Interviewer: The binder covers a patch of loops, with some strand and helix, on a bacterial six-bladed beta-propeller.

The target sequence is MNQLQMNSIFNPRMPTKWRYAGILFLLLPFVACQSGEATLTRFENSPVIDSLLAAAPHFVANTDIDGERWLATTRLGLPNDSLILGSPWHLMAIGDSVYVSDATSRAIFVIGTDGYLSRKIGRPGKGPGEFSLLRGLQYNGSYIFVKDATRVQMFTEKFEFVRSFFSPDIRHQRFSVSPDYVFLQCLGDNWLVCPHNTSPPYAWIEPIKLLPVLDIPDRSGENASFVTASPQGARIAVAYLGLPYIFVYDDQFKHLRTIRFEGSDVRNFSPIAVPPGGAPGDMEPGTVSSMNTIKFINSRYLIVGETMGDDSYYVFDLSENNYKIARKIIFQIIDDTGERKNIYPADFLLHGDYLYVSSQWQEYVYGYEFSLD

The starting minibinder, 72 residues long, is MKEKVKELIEKLKEKGYDPNLLEKLKETMLEFLAIKDSIAGNIVKQVYLVLKADPEKAEKAEKYLVDQKESF

A model of the two together, with the target as the first chain:
């Protein structure tokens, strides 16, 4: 049952932790039910994953529910003079103003209550208030945090520079903020998510570490990580891109619950679903699942997306320690030709009566009437 | 695999529809998935799906792949 380097036949670049093994041997009446069924090899002898899965109760989220097709009913980011939104990514709000990062200009635009671009903040560069490739934009209730390829910069609400946190763009680390913490990659450690204080001395909070680096031969796909904190910091959710689990912690960093996705949308997260030694023979491009984002849109709702199934986004209701899927959503717009088309969300912002959704493939931020209450 | 992504970027810069581009995108995505690189596979898959539905997005697709090059 060994997933060693001989499994490198399946993955010349990966020394071989993934596989499914039928079969396995031998073993008891339970093994007799193996015939014809791909054997699911649970992360190829990863004690790290086994320990995480044992640490808290599971909630099993069945993805085989009817999806809802939501149509945008408004949009933001209308051009104003020379201000033009090229490729919107990250969203936040302060008061009545919406802020959106723009990958094209490497700047942040402000959108007023009329929906028009009103101001451009920052420019390409490496100094304070300058940005390289933008990777995140968040507001913790007091300060603004902007991640680019090398760092997270912290600003006052007026975009006055306060400081930077070193945060290189390794393994597609996402970041998140809460009133008390910035959740960054753990540098020089076998962990992916580490809280740092948002007030002096701004230090990493040892020994608090979330989401260990997986101890498998190839870690690139499985070790990409997401983190999201609820606005007040009462919940912190972390996940690996390539695994169908979300690990939920409280404000004391106690592991409360593991959300485990099941169903047809997530069946292909497992390396067992991919035949050894190459591309899946019968696999369609739309059948491989991964978690592309997780985000608390408020203290109650966690939105979770996957990129490879039917492009669905799941809204979890975490009120009263209830981890149920409240909605399964496909986000749509009417394009310039009058046709309904799916969009591929980059970020989410609950603001006023709308869930605003950005996508780098669009030129506006689209609003969806949000009414789960 | 970096060389395949560079070839995709060059073909996207050439502008104009190329039916072989979609096939190369699909092939490249499947090669990443075969080595269990879900990040790279998902990046290429999104480009494939977007361009299959809307070839006019080629310029954004090229920039998206360039911006994601650290993932490859």
């Amino acid at each position: 049952m060994n997933q060693l380097q001989m499994n490198s036949i399946f993955n010349p670049r990966m020394p071989t932790k993934w596989r499914y093994a039928g079969i396995l041997f031998l073993l008891l009446p339970f093994v007799a039910c193996q015939s014809g069924e791909a054997t699911l090899t649970r992360f190829e002898n990863s004690p790290v994953i086994d320990s995480l899965l044992a640490a808290a109760p599971h909630f099993v989220a069945n993805t085989d529910i009817d999806g809802e097709r939501w149509l945008a009913t408004t949009r933001l980011g209308l051009p104003n003079d020379s201000l033009i939104l090229g490729s919107p990514w990250h969203l936040m709000a302060i008061g009545d103003s919406v802020y959106v990062s723009d990958a094209t200009s490497r700047a942040i635009f402000v959108i007023g209550t009329d929906g028009y671009l009103s101001r451009k903040i920052g420019r390409p560069g490496k100094g304070p208030g300058e940005f390289s490739l933008l990777r995140g934009l968040q507001y913790n209730g007091s300060y603004i945090f902007v991640k680019d390829a090398t760092r997270v910069q912290m600003f006052t609400e007026k975009f006055e520079f306060v400081r930077s946190f070193f945060s290189p763009d390794i393994r597609h680390q996402r970041f998140s903020v809460s009133p008390d913490y910035v959740f960054l990659q753990c540098l020089g450690d076998n962990w992916l998510v580490c809280p740092h204080n948002t007030s002096p001395p701004y230090a990493w909070i040892e020994p608090i570490k979330l989401l260990p680096v997986l101890d498998i031969p190839d870690r690139s796909g499985e070790n990409a990580s997401f983190v999201t904190a609820s606005p007040q910091g009462a919940r912190i959710a972390v996940a690996y891109l390539g695994l169908p689990y979300i690990f939920v912690y409280d404000d004391q960093f106690k592991h409360l619950r593991t959300i485990r996705f099941e169903g047809s949308d997530v069946r292909n997260f497992s390396p067992i679903a991919v035949p050894p030694g190459g591309a899946p023979g019968d696999m369609e491009p739309g059948t491989v699942s991964s978690m592309n984002t997780i985000k608390f849109i408020n203290s109650r709702y966690l939105i979770v997306g996957e990129t490879m199934g039917d492009d669905s986004y799941y809204v979890f209701d975490l009120s009263e320690n209830n981890y149920k899927i409240a909605r399964k959503i496909i986000f749509q717009i009417i394009d310039d030709t009058g046709e309904r088309k799916n969009i591929y969300p980059a970020d989410f912002l609950l603001h006023g009566d709308y869930l605003y959704v950005s996508s780098q493939w669009q030129e506006y931020v689209y609003g969806y009437e949000f009414s789960l209450d | 695999m970096k060389e395949k992504v560079k070839e995709l970027i060059e073909k996207l810069k050439e502008k104009g529809y190329d039916p072989n581009l979609l096939e190369k995108l699909k092939e490249t995505m499947l090669e990443f998935l075969a080595i269990k690189d879900s990040i790279a596979g998902n990046i290429v898959k999104q480009v494939y799906l977007v361009l299959k539905a809307d070839p006019e997005k080629a310029e954004k697709a090229e920039k998206y792949l360039v911006d994601q090059k650290e993932s490859f």

How do they meet?

Designer: Mostly through the binder's third and fourth helices, which lie against target residues including H172, Y344 and W361. Helix 2 reaches the target's P285 and V288. Every structure here, and every gain, loss or tie, is computed rather than measured.

Interviewer: Are D37→I, K57→L and A61→M together expected to increase affinity?

Designer: No, a large decrease is expected. Binder K57 originally forms a salt bridge with target E363 and a hydrogen bond to the W361 backbone, neither possible for leucine's side chain. A61 rests against target W361, while D37 grazes target G221. The mutant cannot be placed reliably, so its contacts are unknown.

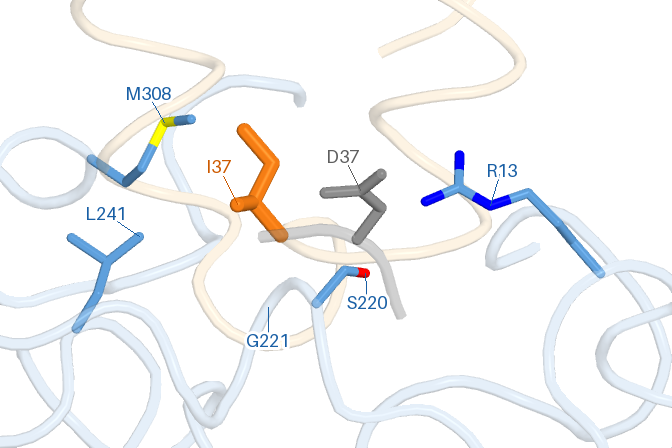
D37→I overlaid on the earlier complex, with the old side chain gray, the new one orange, and target residues including S220 and G221 blue. Each close-up shows one of several predicted models, with close polar atoms joined by dashes; the text follows the consensus of the predictions, so the two can differ.

Interviewer: Does A61→M alone give the target a stronger partner?

Designer: No, a much weaker one is predicted, with no dependable binding arrangement. This helix 4 alanine sits against target W361, and the longer methionine may not fit as the starting design is seated.

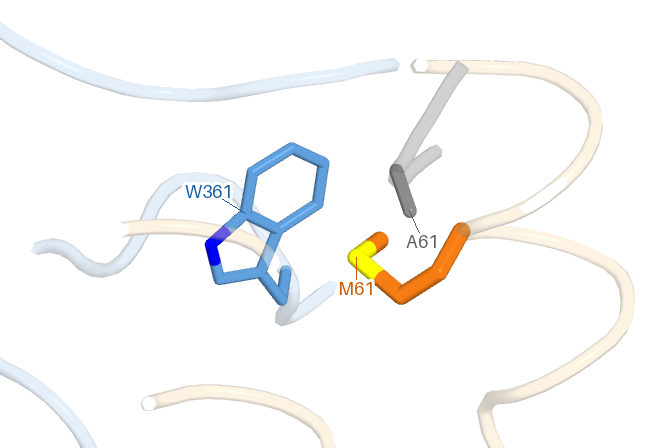
A61→M beside target W361.

Interviewer: How does K60→Y affect the bound state?

Designer: The modelled bound state is severely destabilised. From helix 4, K60 pairs with target E363, lies against W361 and hydrogen-bonds to the backbone of G86, Q360 and Q362. The mutant's placement is uncertain, but tyrosine presumably cannot replace a charged amine serving so many partners.

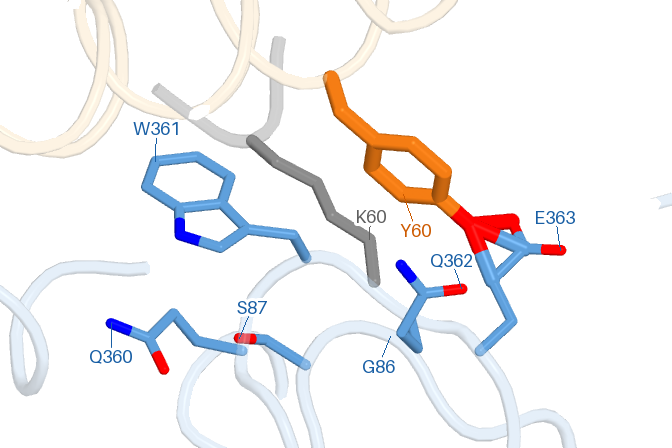
K60→Y among target G86, Q360, W361, Q362 and E363.

Interviewer: How does N42→Q alter recognition of the target?

Designer: Predicted recognition is essentially unchanged. The longer amide on helix 3 keeps the hydrogen bond to target S290 but leaves M308. Elsewhere, binder K26 gains a salt bridge with target E284, and binder I39 loses target G221. The mutation is not kept.

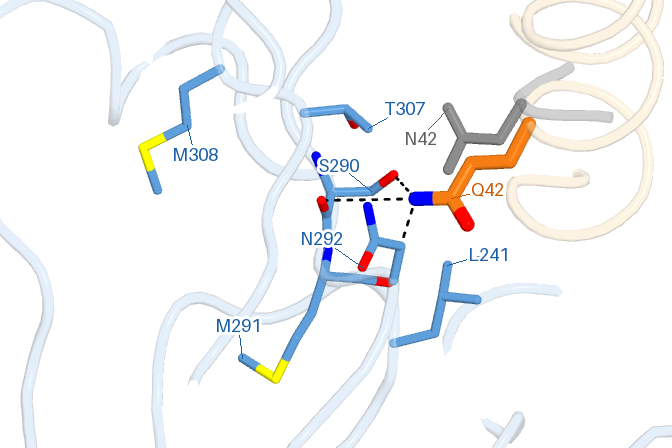
N42→Q with target S290 and M308.

Interviewer: What is your verdict on L30→I, K36→R and D37→L together?

Designer: Unfavourable; predicted binding falls sharply. Beforehand, L30 on helix 2 skims target P280 and M283, while loop residues K36 and D37 meet target P271 and, faintly, G221. No trustworthy complex emerges, and those modest contacts do not explain the loss.

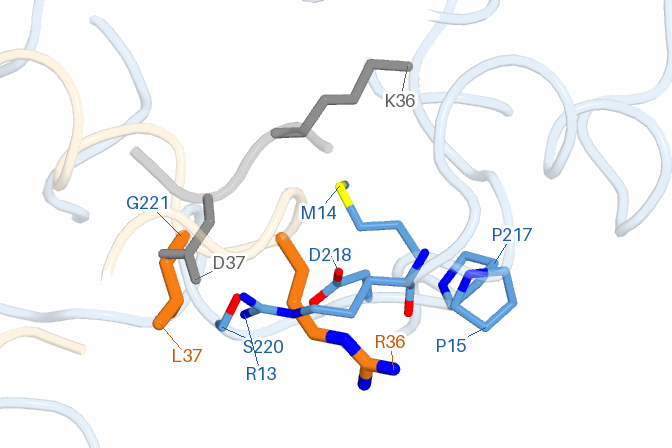
K36→R and D37→L overlaid on the earlier complex, near target D218, S220 and G221.

Interviewer: Is a mutant with L8→I, N42→Q and D54→Y expected to keep, gain or lose binding?

Designer: It is expected to gain a great deal, and becomes the running best with all three mutations. In the loop after helix 3, D54 hardly reaches target K341. Y54 lies against target K341 and Y344 and hydrogen-bonds to Q362 and the N342 backbone, using tyrosine's combination of broad ring and polar groups. The binder shifts, adding a backbone hydrogen bond from its A53 to target K341 and releasing target P285.

Binder Q42 trades target S290 and M308 for V288, while position 8 on helix 1 has no lasting contact either way. Y54 is the likeliest contributor, though it is not isolated.

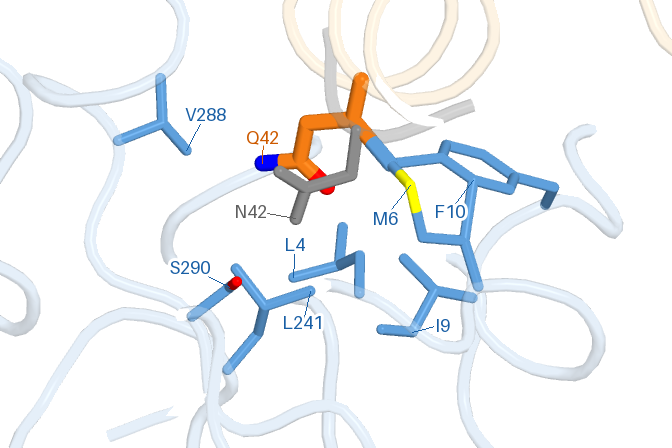
N42→Q with target L241, V288 and S290.

Interviewer: Is G41→A expected to increase affinity over that running best?

Designer: No, a decrease is expected. Neither residue at this helix 3 position steadily touches the target. The binder shifts, its K45 gaining a hydrogen bond to the target's V288 backbone and its Y64 losing target W89, so the added methyl may act indirectly.

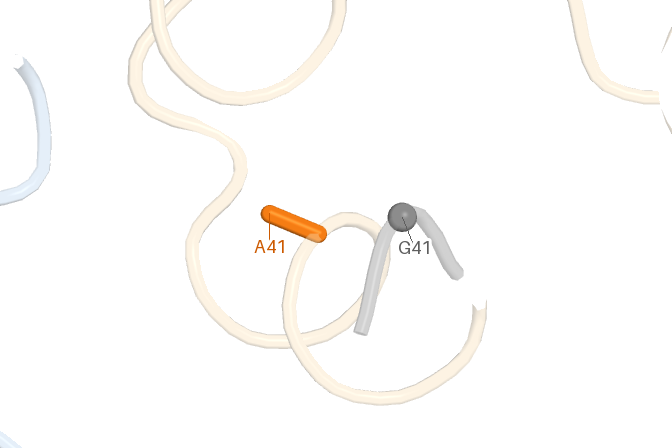
G41→A, with no target residue close enough to draw.

Interviewer: Do L33→T, A53→L and Q68→E make a stronger partner?

Designer: No, a far weaker one is predicted. On helix 4, Q68 only brushes the target, whereas E68 pairs with target R135 and hydrogen-bonds to H172. T33 grazes target G281, where leucine has no steady contact. However, position 53 loses its backbone bond to target K341, binder Y54 leaves target Y344, and binder Q46 leaves target W361. The new polar contacts apparently cannot compensate.

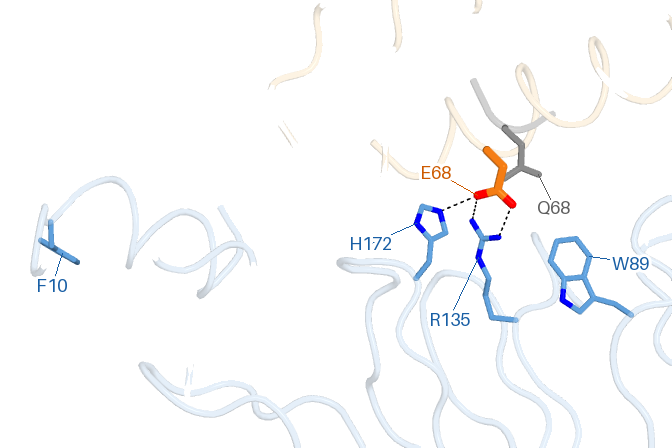
Q68→E with target W89, R135 and H172.

Interviewer: What does A61→M do to the bound state of the current running best?

Designer: The computed bound state is about as stable as before, so alanine stays. Here A61 only just reaches target W361, which may leave room that the starting design lacks. M61 settles against that tryptophan and the shifted binder picks up target P285 and G281, but binder Q46 loses target Q360 and W361.

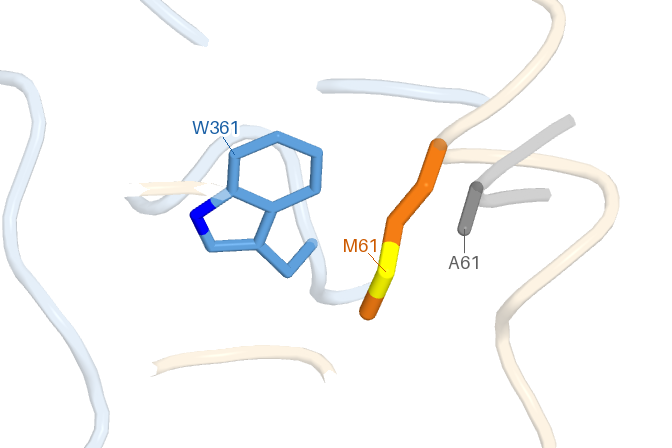
A61→M and target W361.

Interviewer: How do V50→I, K57→L and S71→F alter recognition?

Designer: Predicted recognition worsens greatly, leaving no credible arrangement. In the running best, V50 nestles against target Y344 and W361, K57 pairs with target E363, and S71 hydrogen-bonds to target R135. Crowding or lost polar contacts could be responsible.

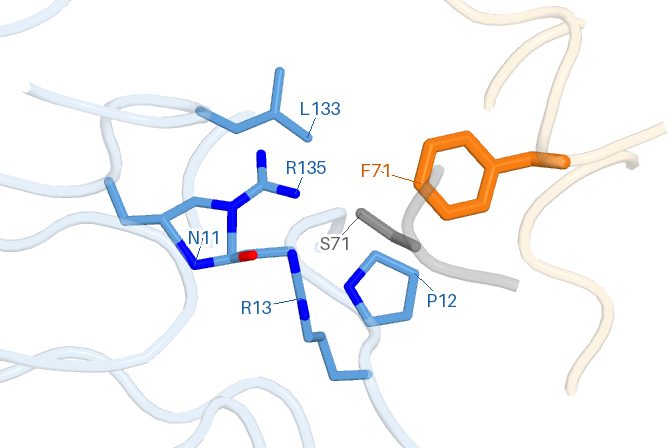
S71→F overlaid on the earlier complex, near target L133 and R135.

Interviewer: What verdict do D37→E, K45→F and D67→A receive?

Designer: Unfavourable; computed binding drops steeply. D37 lightly touches target S220, K45 on helix 3 skims target G286 and T307, and D67 on helix 4 rests on target L133. The mutant has no reliable placement, and the cause is unclear.

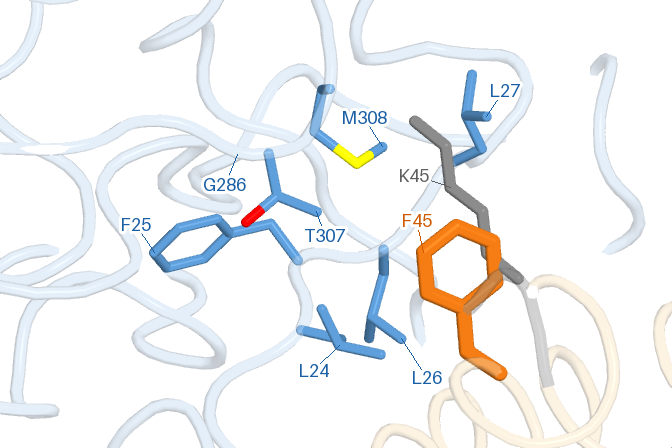
K45→F with target G286, T307 and M308.

Interviewer: Should the reversal Q42→N keep, gain or lose binding?

Designer: It is expected to keep it, and Q42 stays. Asparagine exchanges contact with target V288 for the S290 hydrogen bond. Binder D37 gains a salt bridge to target R171, while binder I39 loses target H172. Either amide serves, suggesting that the earlier gain arises elsewhere.

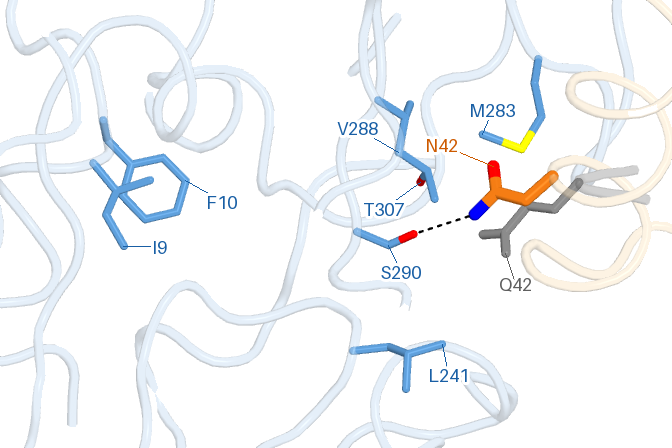
Q42→N with target V288 and S290.

Interviewer: Are I39→E, K57→L and Y64→I expected to raise affinity?

Designer: No, a large decrease is expected, with the binder seated differently. On helix 3, position 39 leaves target H172 and G221 for Q173 and a salt bridge with R135. L57 still touches target W361 but loses the hydrogen bond and the E363 pairing. On helix 4, I64 keeps target W361 but swaps W89 for Q360. Any of these could contribute.

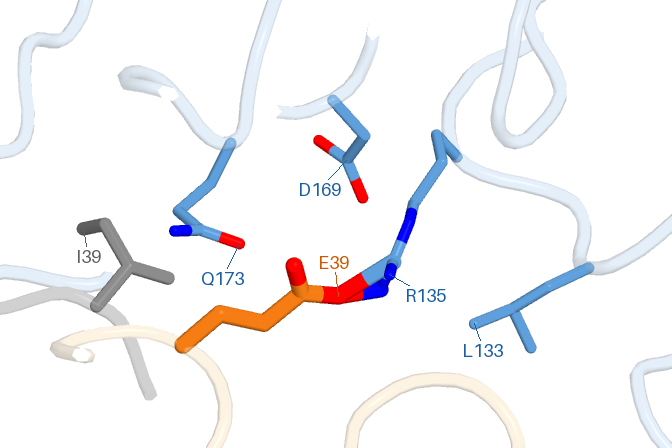
I39→E, with the old binder overlaid on the new arrangement, near target R135 and Q173.

Interviewer: Does K36→Y give the target a stronger partner?

Designer: No, an equivalent one is predicted, so lysine stays. This loop residue has no steady contact in the running best, and tyrosine merely brushes target P280, probably too lightly to matter.

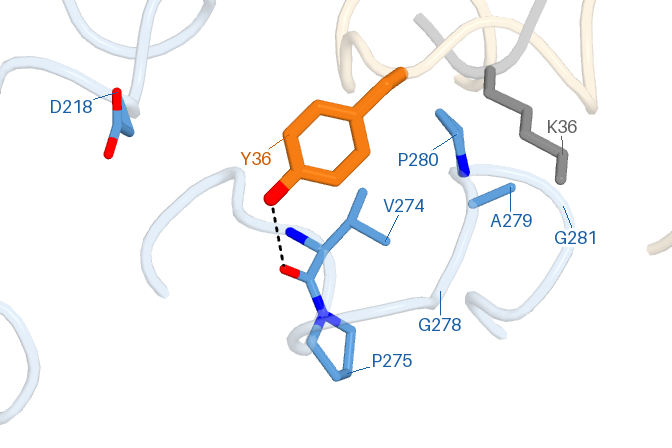
K36→Y near target A279, P280 and G281.

Interviewer: How would you characterise the effect of L49→K on the bound state?

Designer: The modelled bound state is stabilised, and the mutation is kept. On helix 3, L49 scarcely meets target Y344. Lysine lies against that ring and forms a salt bridge with target D311, so a hydrocarbon stem with a positive tip seems to suit the site. As the binder shifts, its L33 gains packing and a backbone hydrogen bond with target G281, and its A53 meets target Y344, although its Q46 loses target Q360 and W361.

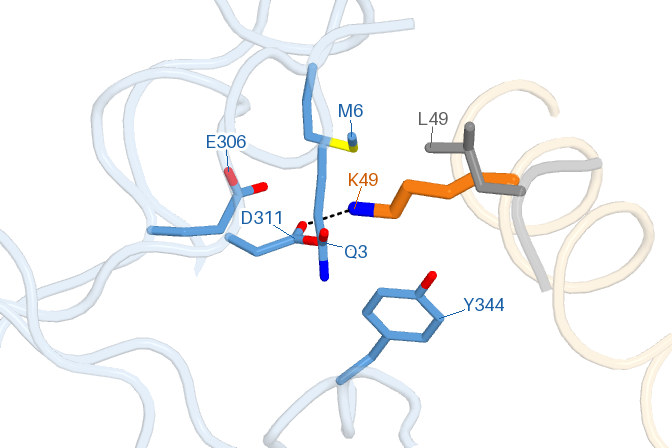
L49→K with target E306, D311 and Y344.

Interviewer: Which design is best overall?

Designer: The one carrying L8→I, N42→Q, L49→K and D54→Y, predicted to bind far better than the start.

Its sequence is MKEKVKEIIEKLKEKGYDPNLLEKLKETMLEFLAIKDSIAGQIVKQVYKVLKAYPEKAEKAEKYLVDQKESF

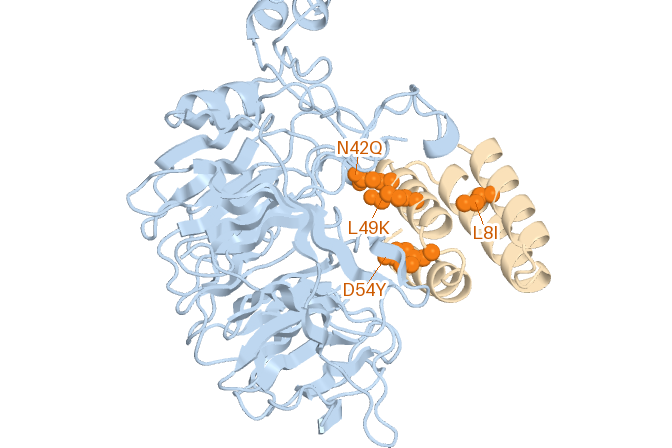
The final complex, with the target pale blue, the binder pale orange and side chains that differ from the start as orange spheres.

Interviewer: What does this target want from a binder?

Designer: The predictions favour covering the target's Y344 and W361 while pairing with nearby acids. That means binder lysines at 49 for target D311 and at 57 and 60 for target E363, a compact hydrophobic residue at 50, and tyrosines at 54 and 64. Binder I39 covers a second patch around target H172. The evidence is most direct for K49 and K60, since the others change only in combinations.

The predictions tolerate either amide at binder position 42 and tyrosine at 36, while methionine at 61 depends on the surrounding design. They disfavour tyrosine at 60, alanine in place of G41, and every combination tried that replaces K57 with leucine.